The target is an HTH LytTR-type domain-containing protein from Bacilli.

Target sequence: MKLNIIWNKQKEKDCIDIISHPINQKLVTSWQNQWQQTTTLQAIQPTNQRTLLVALTEIEAIETMGHMSKIRLLSGNDLWLQKKLKELTYLESSGFYRINNSTILNIQQISAFSAGQHARLEVFTKNHQRYIVSRHYAKQIKEHLQ

Starting antibody Fv, with heavy (HC) and light (LC) chains each numbered sequentially: VH: QVQLQESGPGLVKPSETLSLTCTVSGFSISKYTLHWVRQAPGKGLEWLGVIFGKSATFYNTPFTSRLTISVDTSKNQFSLKLSSVTAADTAVYYCARLQDDVILHWGQGTLVTVSS VL: EIVLTQSPDFQSVTPKEKVTITCRASQSVRDDLHWYQQKPDQSPKLLIKHASESVSGIPSRFSGSGSGTDFTLTINSLEAEDAATYYCQQDYSSTVTFGQGTKLEIK

The two are predicted to dock like this:
Amino acid sequence: MKLNIIWNKQKEKDCIDIISHPINQKLVTSWQNQWQQTTTLQAIQPTNQRTLLVALTEIEAIETMGHMSKIRLLSGNDLWLQKKLKELTYLESSGFYRINNSTILNIQQISAFSAGQHARLEVFTKNHQRYIVSRHYAKQIKEHLQ
Amino acid sequence: QVQLQESGPGLVKPSETLSLTCTVSGFSISKYTLHWVRQAPGKGLEWLGVIFGKSATFYNTPFTSRLTISVDTSKNQFSLKLSSVTAADTAVYYCARLQDDVILHWGQGTLVTVSS
Amino acid sequence: EIVLTQSPDFQSVTPKEKVTITCRASQSVRDDLHWYQQKPDQSPKLLIKHASESVSGIPSRFSGSGSGTDFTLTINSLEAEDAATYYCQQDYSSTVTFGQGTKLEIK
């Protein structure tokens, strides 16, 4: 089985097309299922301790909270995640990048940014939240925004 | 048998810190989400916040700057501290525990009066 | 914040009558709505969980119905011991809210 990748600037930025012979339908369906499995997190609802499957598209930020993390949703609700930030580096493929010692940010939610003091970066989200990207991370984040 | 009991001073002066302790028995405190709820005299129930384990907390929005919930697993206790109190903080305070994703077990409640 | 509005605020009832109390949520809470009874100088007591699920040790005359935004607690054949204040509560969101309460008195 060969995999050929074609880059086309005419495609929508939020769309990936897979074009294949129909005989490969089961294989491509299995890839789609794996993709859907990597687009959610298991998180704890604080008020009832229920485990929720949370879509990454619903998440604005993930912040450290002791031995755990706190998920900030676009809805303004917070959930608990039984993982530390260092265990979440695999989410970079989904647009989640460390911005300082306490925060991973969904860069797809950034609506504006500006230079901050001491080589830091200020970012503003679509939900009108402000975050500070520390000096250590500022270059990498700025490159992803451009 | 699951039991929760609140304790603390019944009178607190304005601008001071209200401090309460919930002593629990019949379960491991670190394994359950634990709540604080209050009720002003003649009024309804108001949720204050939760704690899970030792450090996972979440506070109701009006209280985020004044409220601290903490756990002492060696004493099987969890505590509430509410800073800068006013007469509006006069209430019966309840501690409570979830069972099967719903608040089921309540303490008896303790009245705290904020007065000069 | 999800606001829960109960109706009525107060009701005076004769024993053996059917009583209904409603709770309206400002947005959908699906079935994450629970009912509590509180007698004077007592802690709240869970009556109905998840809109309609029975709770062990609660008399069968208590039942709940509804989903989404509109919920009902029903007391079928009221007993004198049911004089109390009743609260609905949601935990669908990251904050818990209660309704303002419904006080039932016996005539």

All structures and binding effects described here are computed predictions rather than measurements.

## Variant 1: HC L98F and LC D91Y

In the starting design, HC Leu98 rests against target Asn48 and Gln49, while LC Asp91 makes backbone hydrogen bonds to target Gln45, Thr47 and Asn48. Making both aromatic is computed to be unfavorable. No reliable pose emerges, so crowding of this target loop is only a possible explanation.

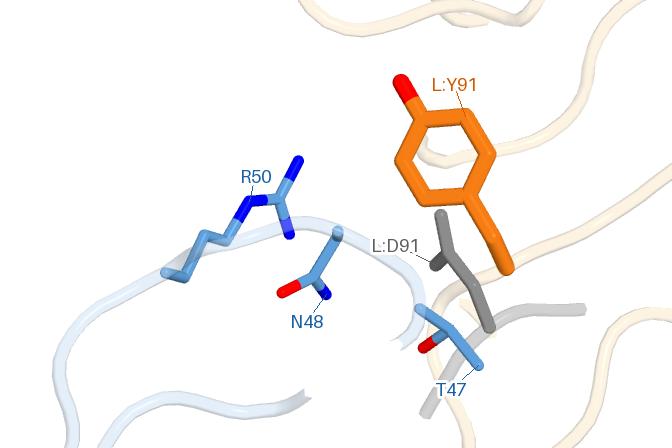
LC D91Y near target Thr47, Asn48 and Arg50, with the old side chain gray, the new one orange and target residues blue. Dashes in these pictures mark polar contacts in a single prediction; a bond that most other predictions lack is treated as absent in the text.

## Variant 2: HC A56Y/L98Y

Tyrosines replace HC Ala56, which touches target Met68 and Trp80, and HC Leu98, beside target Asn48 and Gln49. Computed binding goes down sharply, and the antibody cannot be placed with confidence. Either ring, or both, may exceed the available space.

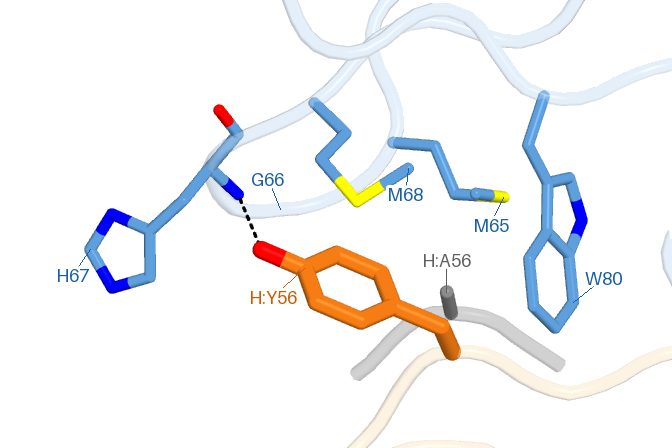
HC A56Y with target Met65, Met68 and Trp80.

## Variant 3: LC Y92Q

LC Tyr92 forms a backbone hydrogen bond to target Gln45. With glutamine, predicted binding is essentially unchanged, and the starting design remains the incumbent. The bond persists, probably because a main-chain interaction depends little on the side chain.

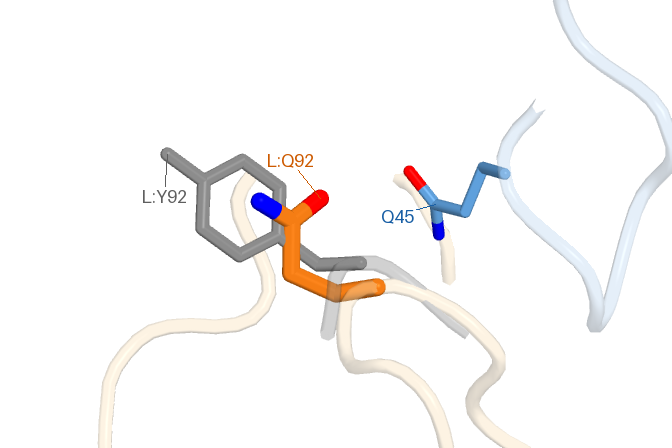
LC Y92Q beside target Gln45.

## Variant 4: LC D91N/V96G

LC Asp91 bonds through its backbone to target Gln45, Thr47 and Asn48, and LC Val96 lies against target Thr47. The pair of substitutions is favored by the calculation and enters the incumbent.

LC Asn91 keeps the bonds to target Thr47 and Asn48, while LC Gly96 hardly reaches the target. HC Phe58 and LC Ser94 now meet target Pro46, although HC Thr33 loses a hydrogen bond to target Gln49. Less charge or less bulk may let the target loop settle differently.

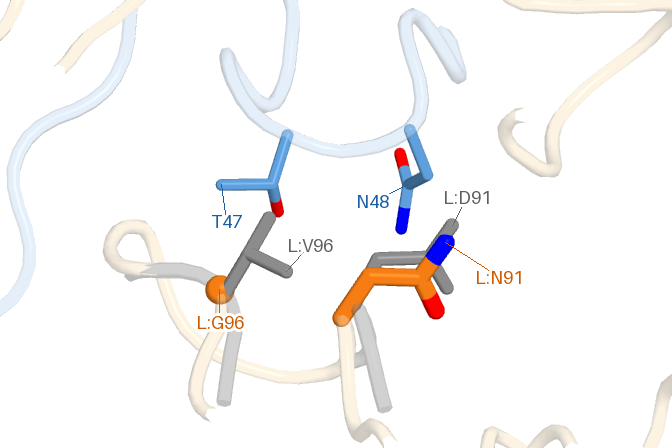
LC D91N/V96G with target Thr47 and Asn48.

## Variant 5: LC N91Y/S94L

LC Asn91 holds target Thr47 and Asn48, and LC Ser94 hydrogen-bonds to target Asn77 and the backbone of Asp78. Predicted binding is greatly reduced when both are enlarged. The pose is uncertain, but leucine lacks serine's hydrogen-bonding hydroxyl, and tyrosine at LC 91 again accompanies a loss, perhaps through crowding.

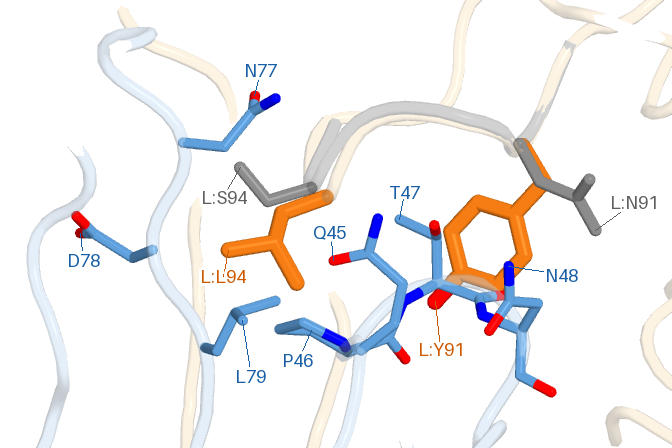
LC N91Y/S94L, laid onto the incumbent's pose, near target Thr47, Asn48, Asn77 and Asp78.

## Variant 6: HC D101Q

HC Asp101 touches target Asn48 and forms a salt bridge with target Arg50. Neutral glutamine is predicted to be helpful and is carried forward. It lies against the same arginine and hydrogen-bonds to it. The salt bridge is thus dispensable in the model, possibly because an amide costs less to remove from water than a carboxylate.

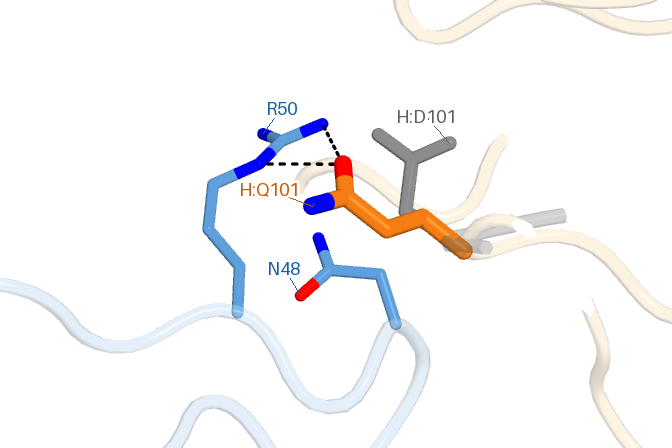
HC D101Q with target Asn48 and Arg50.

## Variant 7: HC Y32P/H35F/L98D

HC Tyr32 grazes target Gln49, HC His35 contacts target Thr47, and HC Leu98 meets target Asn48 and Gln49. The calculation strongly disfavors the triple substitution and yields no trustworthy pose. Proline could distort the antibody loop, phenylalanine could crowd its neighbors, or aspartate could bury a charge; these effects cannot be separated.

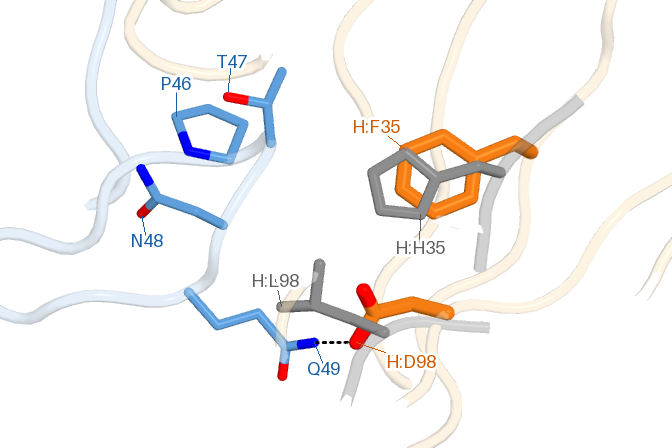
HC H35F/L98D beside target Pro46, Thr47, Asn48 and Gln49.

## Variant 8: HC T33F/Q101Y and LC R30S

HC Thr33 contacts target Gln49 and Trp80, HC Gln101 bonds to target Arg50, and LC Arg30 has no consistent partner on the target. Computed binding goes up, and all three substitutions join the incumbent.

HC Phe33 spans target Ile44, Pro46, Gln49 and Trp80, HC Tyr101 lies along target Gln49 and Arg50, and LC Ser30 remains unengaged. Backbone hydrogen bonds to target Gln49 and Trp80 are lost. Covering a largely nonpolar patch with phenylalanine plausibly outweighs that cost, although its contribution is not isolated.

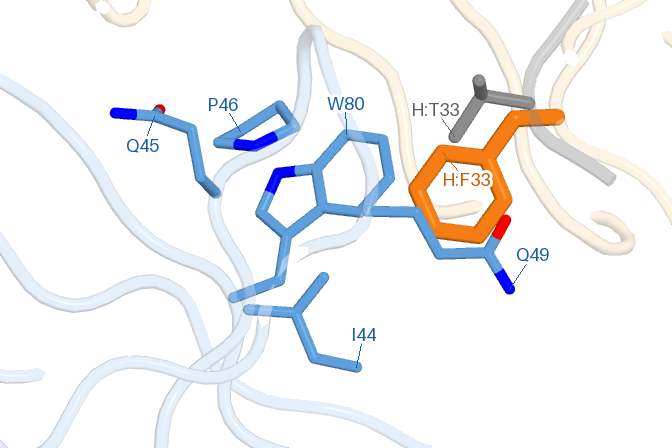
HC T33F with target Ile44, Pro46, Gln49 and Trp80.

## Variant 9: HC F33R/T57V and LC N91T

HC Phe33 covers that patch, HC Thr57 only brushes target Met65 and Trp80, and LC Asn91 bonds to target Thr47 and Asn48. Replacing all three is computed to be highly unfavorable. No dependable complex is obtained. A charged arginine against nonpolar surface is one suspect, and a branched threonine beside the target loop is another.

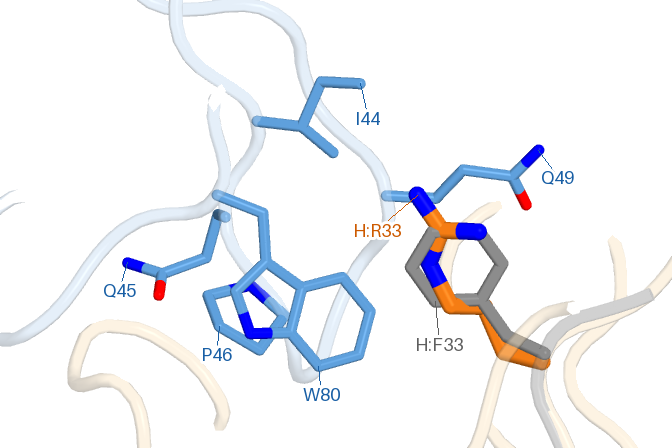
HC F33R near target Ile44, Pro46, Gln49 and Trp80.

## Variant 10: HC S55F and LC S94T

HC Ser55 scarcely reaches target Met65, Gly66 and His67, whereas LC Ser94 hydrogen-bonds to target Gln45, Asn77 and Asp78. Predicted binding is improved, making this variant the incumbent.

HC Phe55 rests on target Met65 and Gly66. LC Thr94 keeps the bond to target Asn77, loses the other two and adds a backbone bond to target Thr47, while LC Asn91 shifts from target Thr47 to Gln45. The gain may come from surface buried by the ring or from this rearrangement.

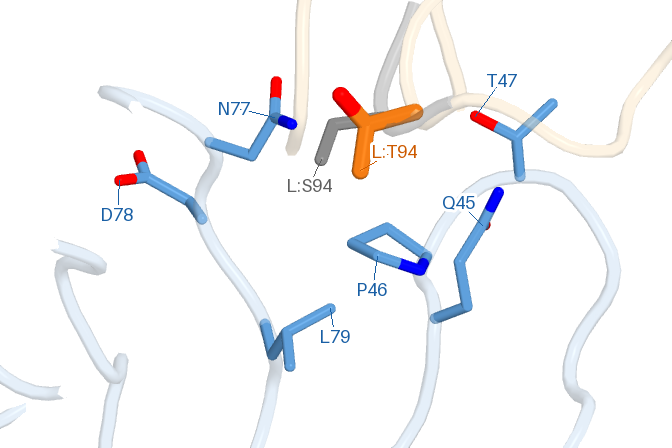
LC S94T with target Gln45, Thr47, Asn77 and Asp78.

## Variant 11: HC A56Y and LC Y92L

HC Ala56 now sits against target Met65 and Trp80, and LC Tyr92 still bonds to target Gln45. The combination is predicted to be very harmful.

LC Leu92 preserves the backbone bond. HC Tyr56 adds contact with target Met68, but neighboring HC Phe55 trades target Met65 for His67. Since LC 92 tolerates glutamine and both variants carrying HC Tyr56 fare badly, bulk at HC 56 is the likelier cause.

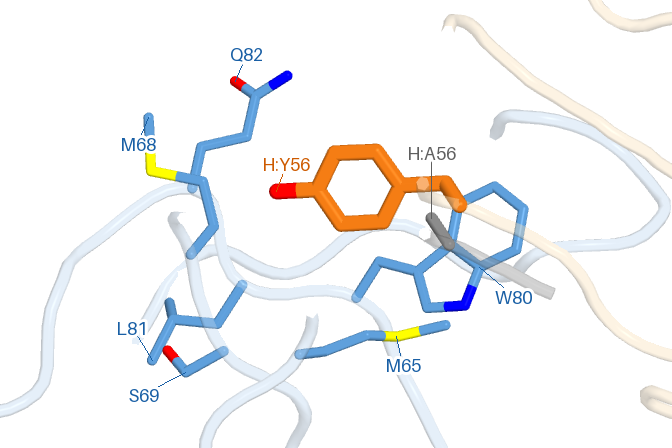
HC A56Y among target Met65, Met68, Trp80 and Gln82.

## Variant 12: HC F33D and LC G96A

HC Phe33 lies across target Ile44, Pro46, Gln49 and Trp80, while LC Gly96 makes only glancing contact with target Thr47. Computed binding goes down steeply. HC Asp33 retains only target Gln49, and LC Ala96 closes against target Thr47. Uncovering the nonpolar patch and placing a charge beside it probably explains much of the loss, although the added methyl may contribute.

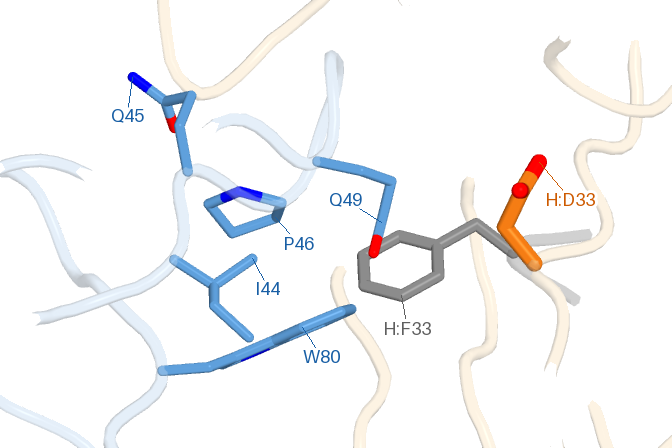
HC F33D with target Ile44, Pro46, Gln49 and Trp80.

## Variant 13: HC Y101M and LC N91G

HC Tyr101 contacts target Gln49 and Arg50, and LC Asn91 makes backbone bonds to target Gln45 and Asn48. This variant is heavily disfavored by the calculation.

HC Met101 keeps both contacts, but LC Gly91 loses its bonds, and LC Thr94 loses those to target Thr47 and Asn77. Glycine may make the light chain's third binding loop too flexible, suggesting that even backbone bonds can depend on residue identity.

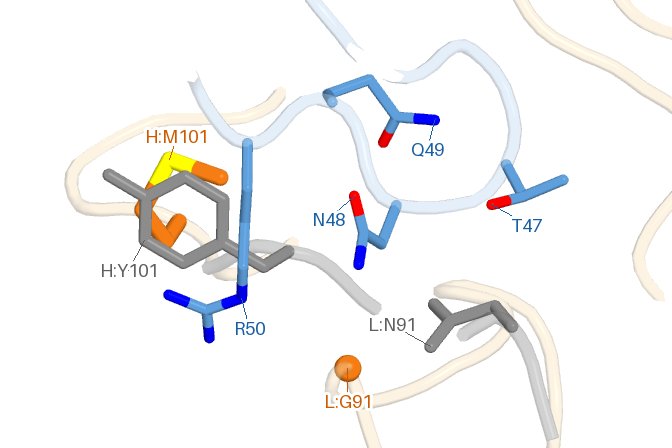
HC Y101M and LC N91G near target Thr47, Asn48, Gln49 and Arg50.

## Variant 14: HC F58Q and LC T94S

HC Phe58 rests against target Pro46 and Asp78. LC Thr94, which here reverts to serine, bonds to target Thr47 and Asn77. The pair is computed to be favorable and is retained.

HC Gln58 keeps the ring's contacts and adds hydrogen bonds to target Lys70 and Asp78, and the HC Thr57 backbone also engages that lysine. LC Ser94 bonds to target Gln45, Asn77 and the Asp78 backbone. An amide probably suits this charged region better than a phenyl ring, though serine may share the credit.

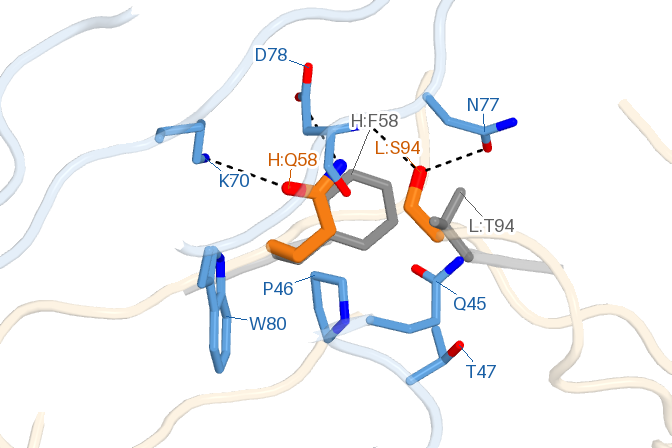
HC F58Q and LC T94S with target Pro46, Lys70, Asn77 and Asp78.

## Variant 15: HC Y101G and LC S30G

HC Tyr101 lies along target Gln49 and Arg50, while LC Ser30 makes no lasting target contact. Glycine at both positions is predicted to be harmless but offers no clear gain, so the incumbent stands. HC Gly101 only skims target Asn48, HC His35 leaves target Thr47, and LC His50 loses its bond to target Arg50. The contacts do not explain why these losses cost so little.

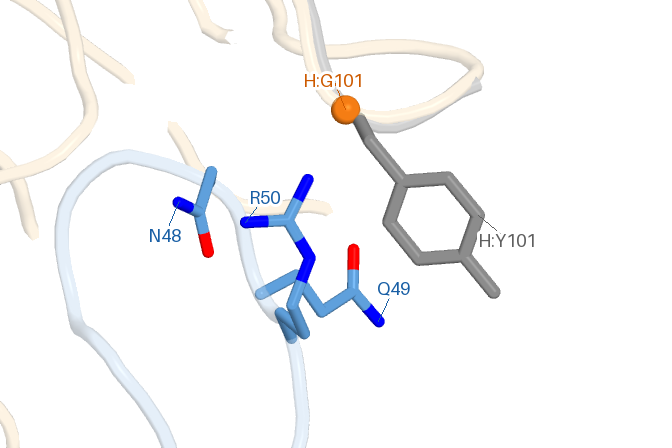
HC Y101G beside target Asn48, Gln49 and Arg50.

## What the predictions favor

Variant 14 is the best design overall, with predicted binding greatly improved over the start. It carries HC T33F/S55F/F58Q/D101Y and LC R30S/D91N/V96G.

Final sequence: VH: QVQLQESGPGLVKPSETLSLTCTVSGFSISKYFLHWVRQAPGKGLEWLGVIFGKFATQYNTPFTSRLTISVDTSKNQFSLKLSSVTAADTAVYYCARLQDYVILHWGQGTLVTVSS VL: EIVLTQSPDFQSVTPKEKVTITCRASQSVSDDLHWYQQKPDQSPKLLIKHASESVSGIPSRFSGSGSGTDFTLTINSLEAEDAATYYCQQNYSSTGTFGQGTKLEIK

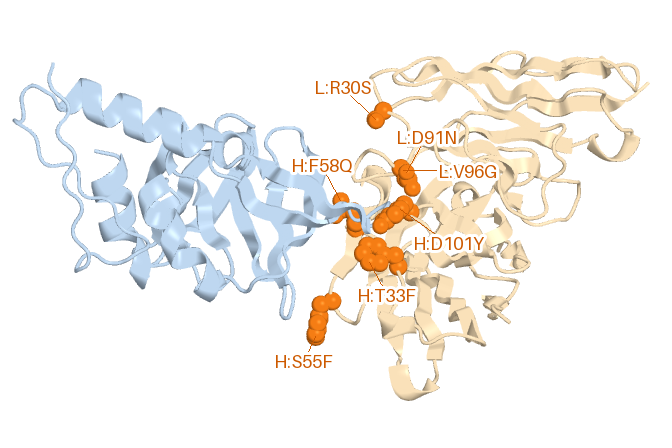
The final complex, with the target pale blue, the binder pale orange and side chains that differ from the start as orange spheres.

Because most substitutions come in groups, preferences at single positions remain inferences. The predictions favor an aromatic ring at HC 33 over target Ile44, Pro46 and Trp80, with HC Val50, HC Phe52 and a small HC Ala56 also surrounding that tryptophan. Phenylalanine suits HC 55 near target Gly66, whereas an amide suits HC 58, facing target Lys70 and Asp78.

Target Gln45, Thr47 and Asn48 are held largely by backbone bonds from LC 91 to 94. Here the calculation prefers asparagine at LC 91, a small hydroxyl side chain at LC 94 and glycine at nearby LC 96. Target Arg50 pairs with LC Asp32, while HC 101 needs no negative charge and accepts very different neutral residues.

The predictions argue against charge at HC 33, bulk at HC 56 or LC 94, aromatic or acidic replacements for HC Leu98, and tyrosine, threonine or glycine at LC 91, all of which appear only in disfavored variants.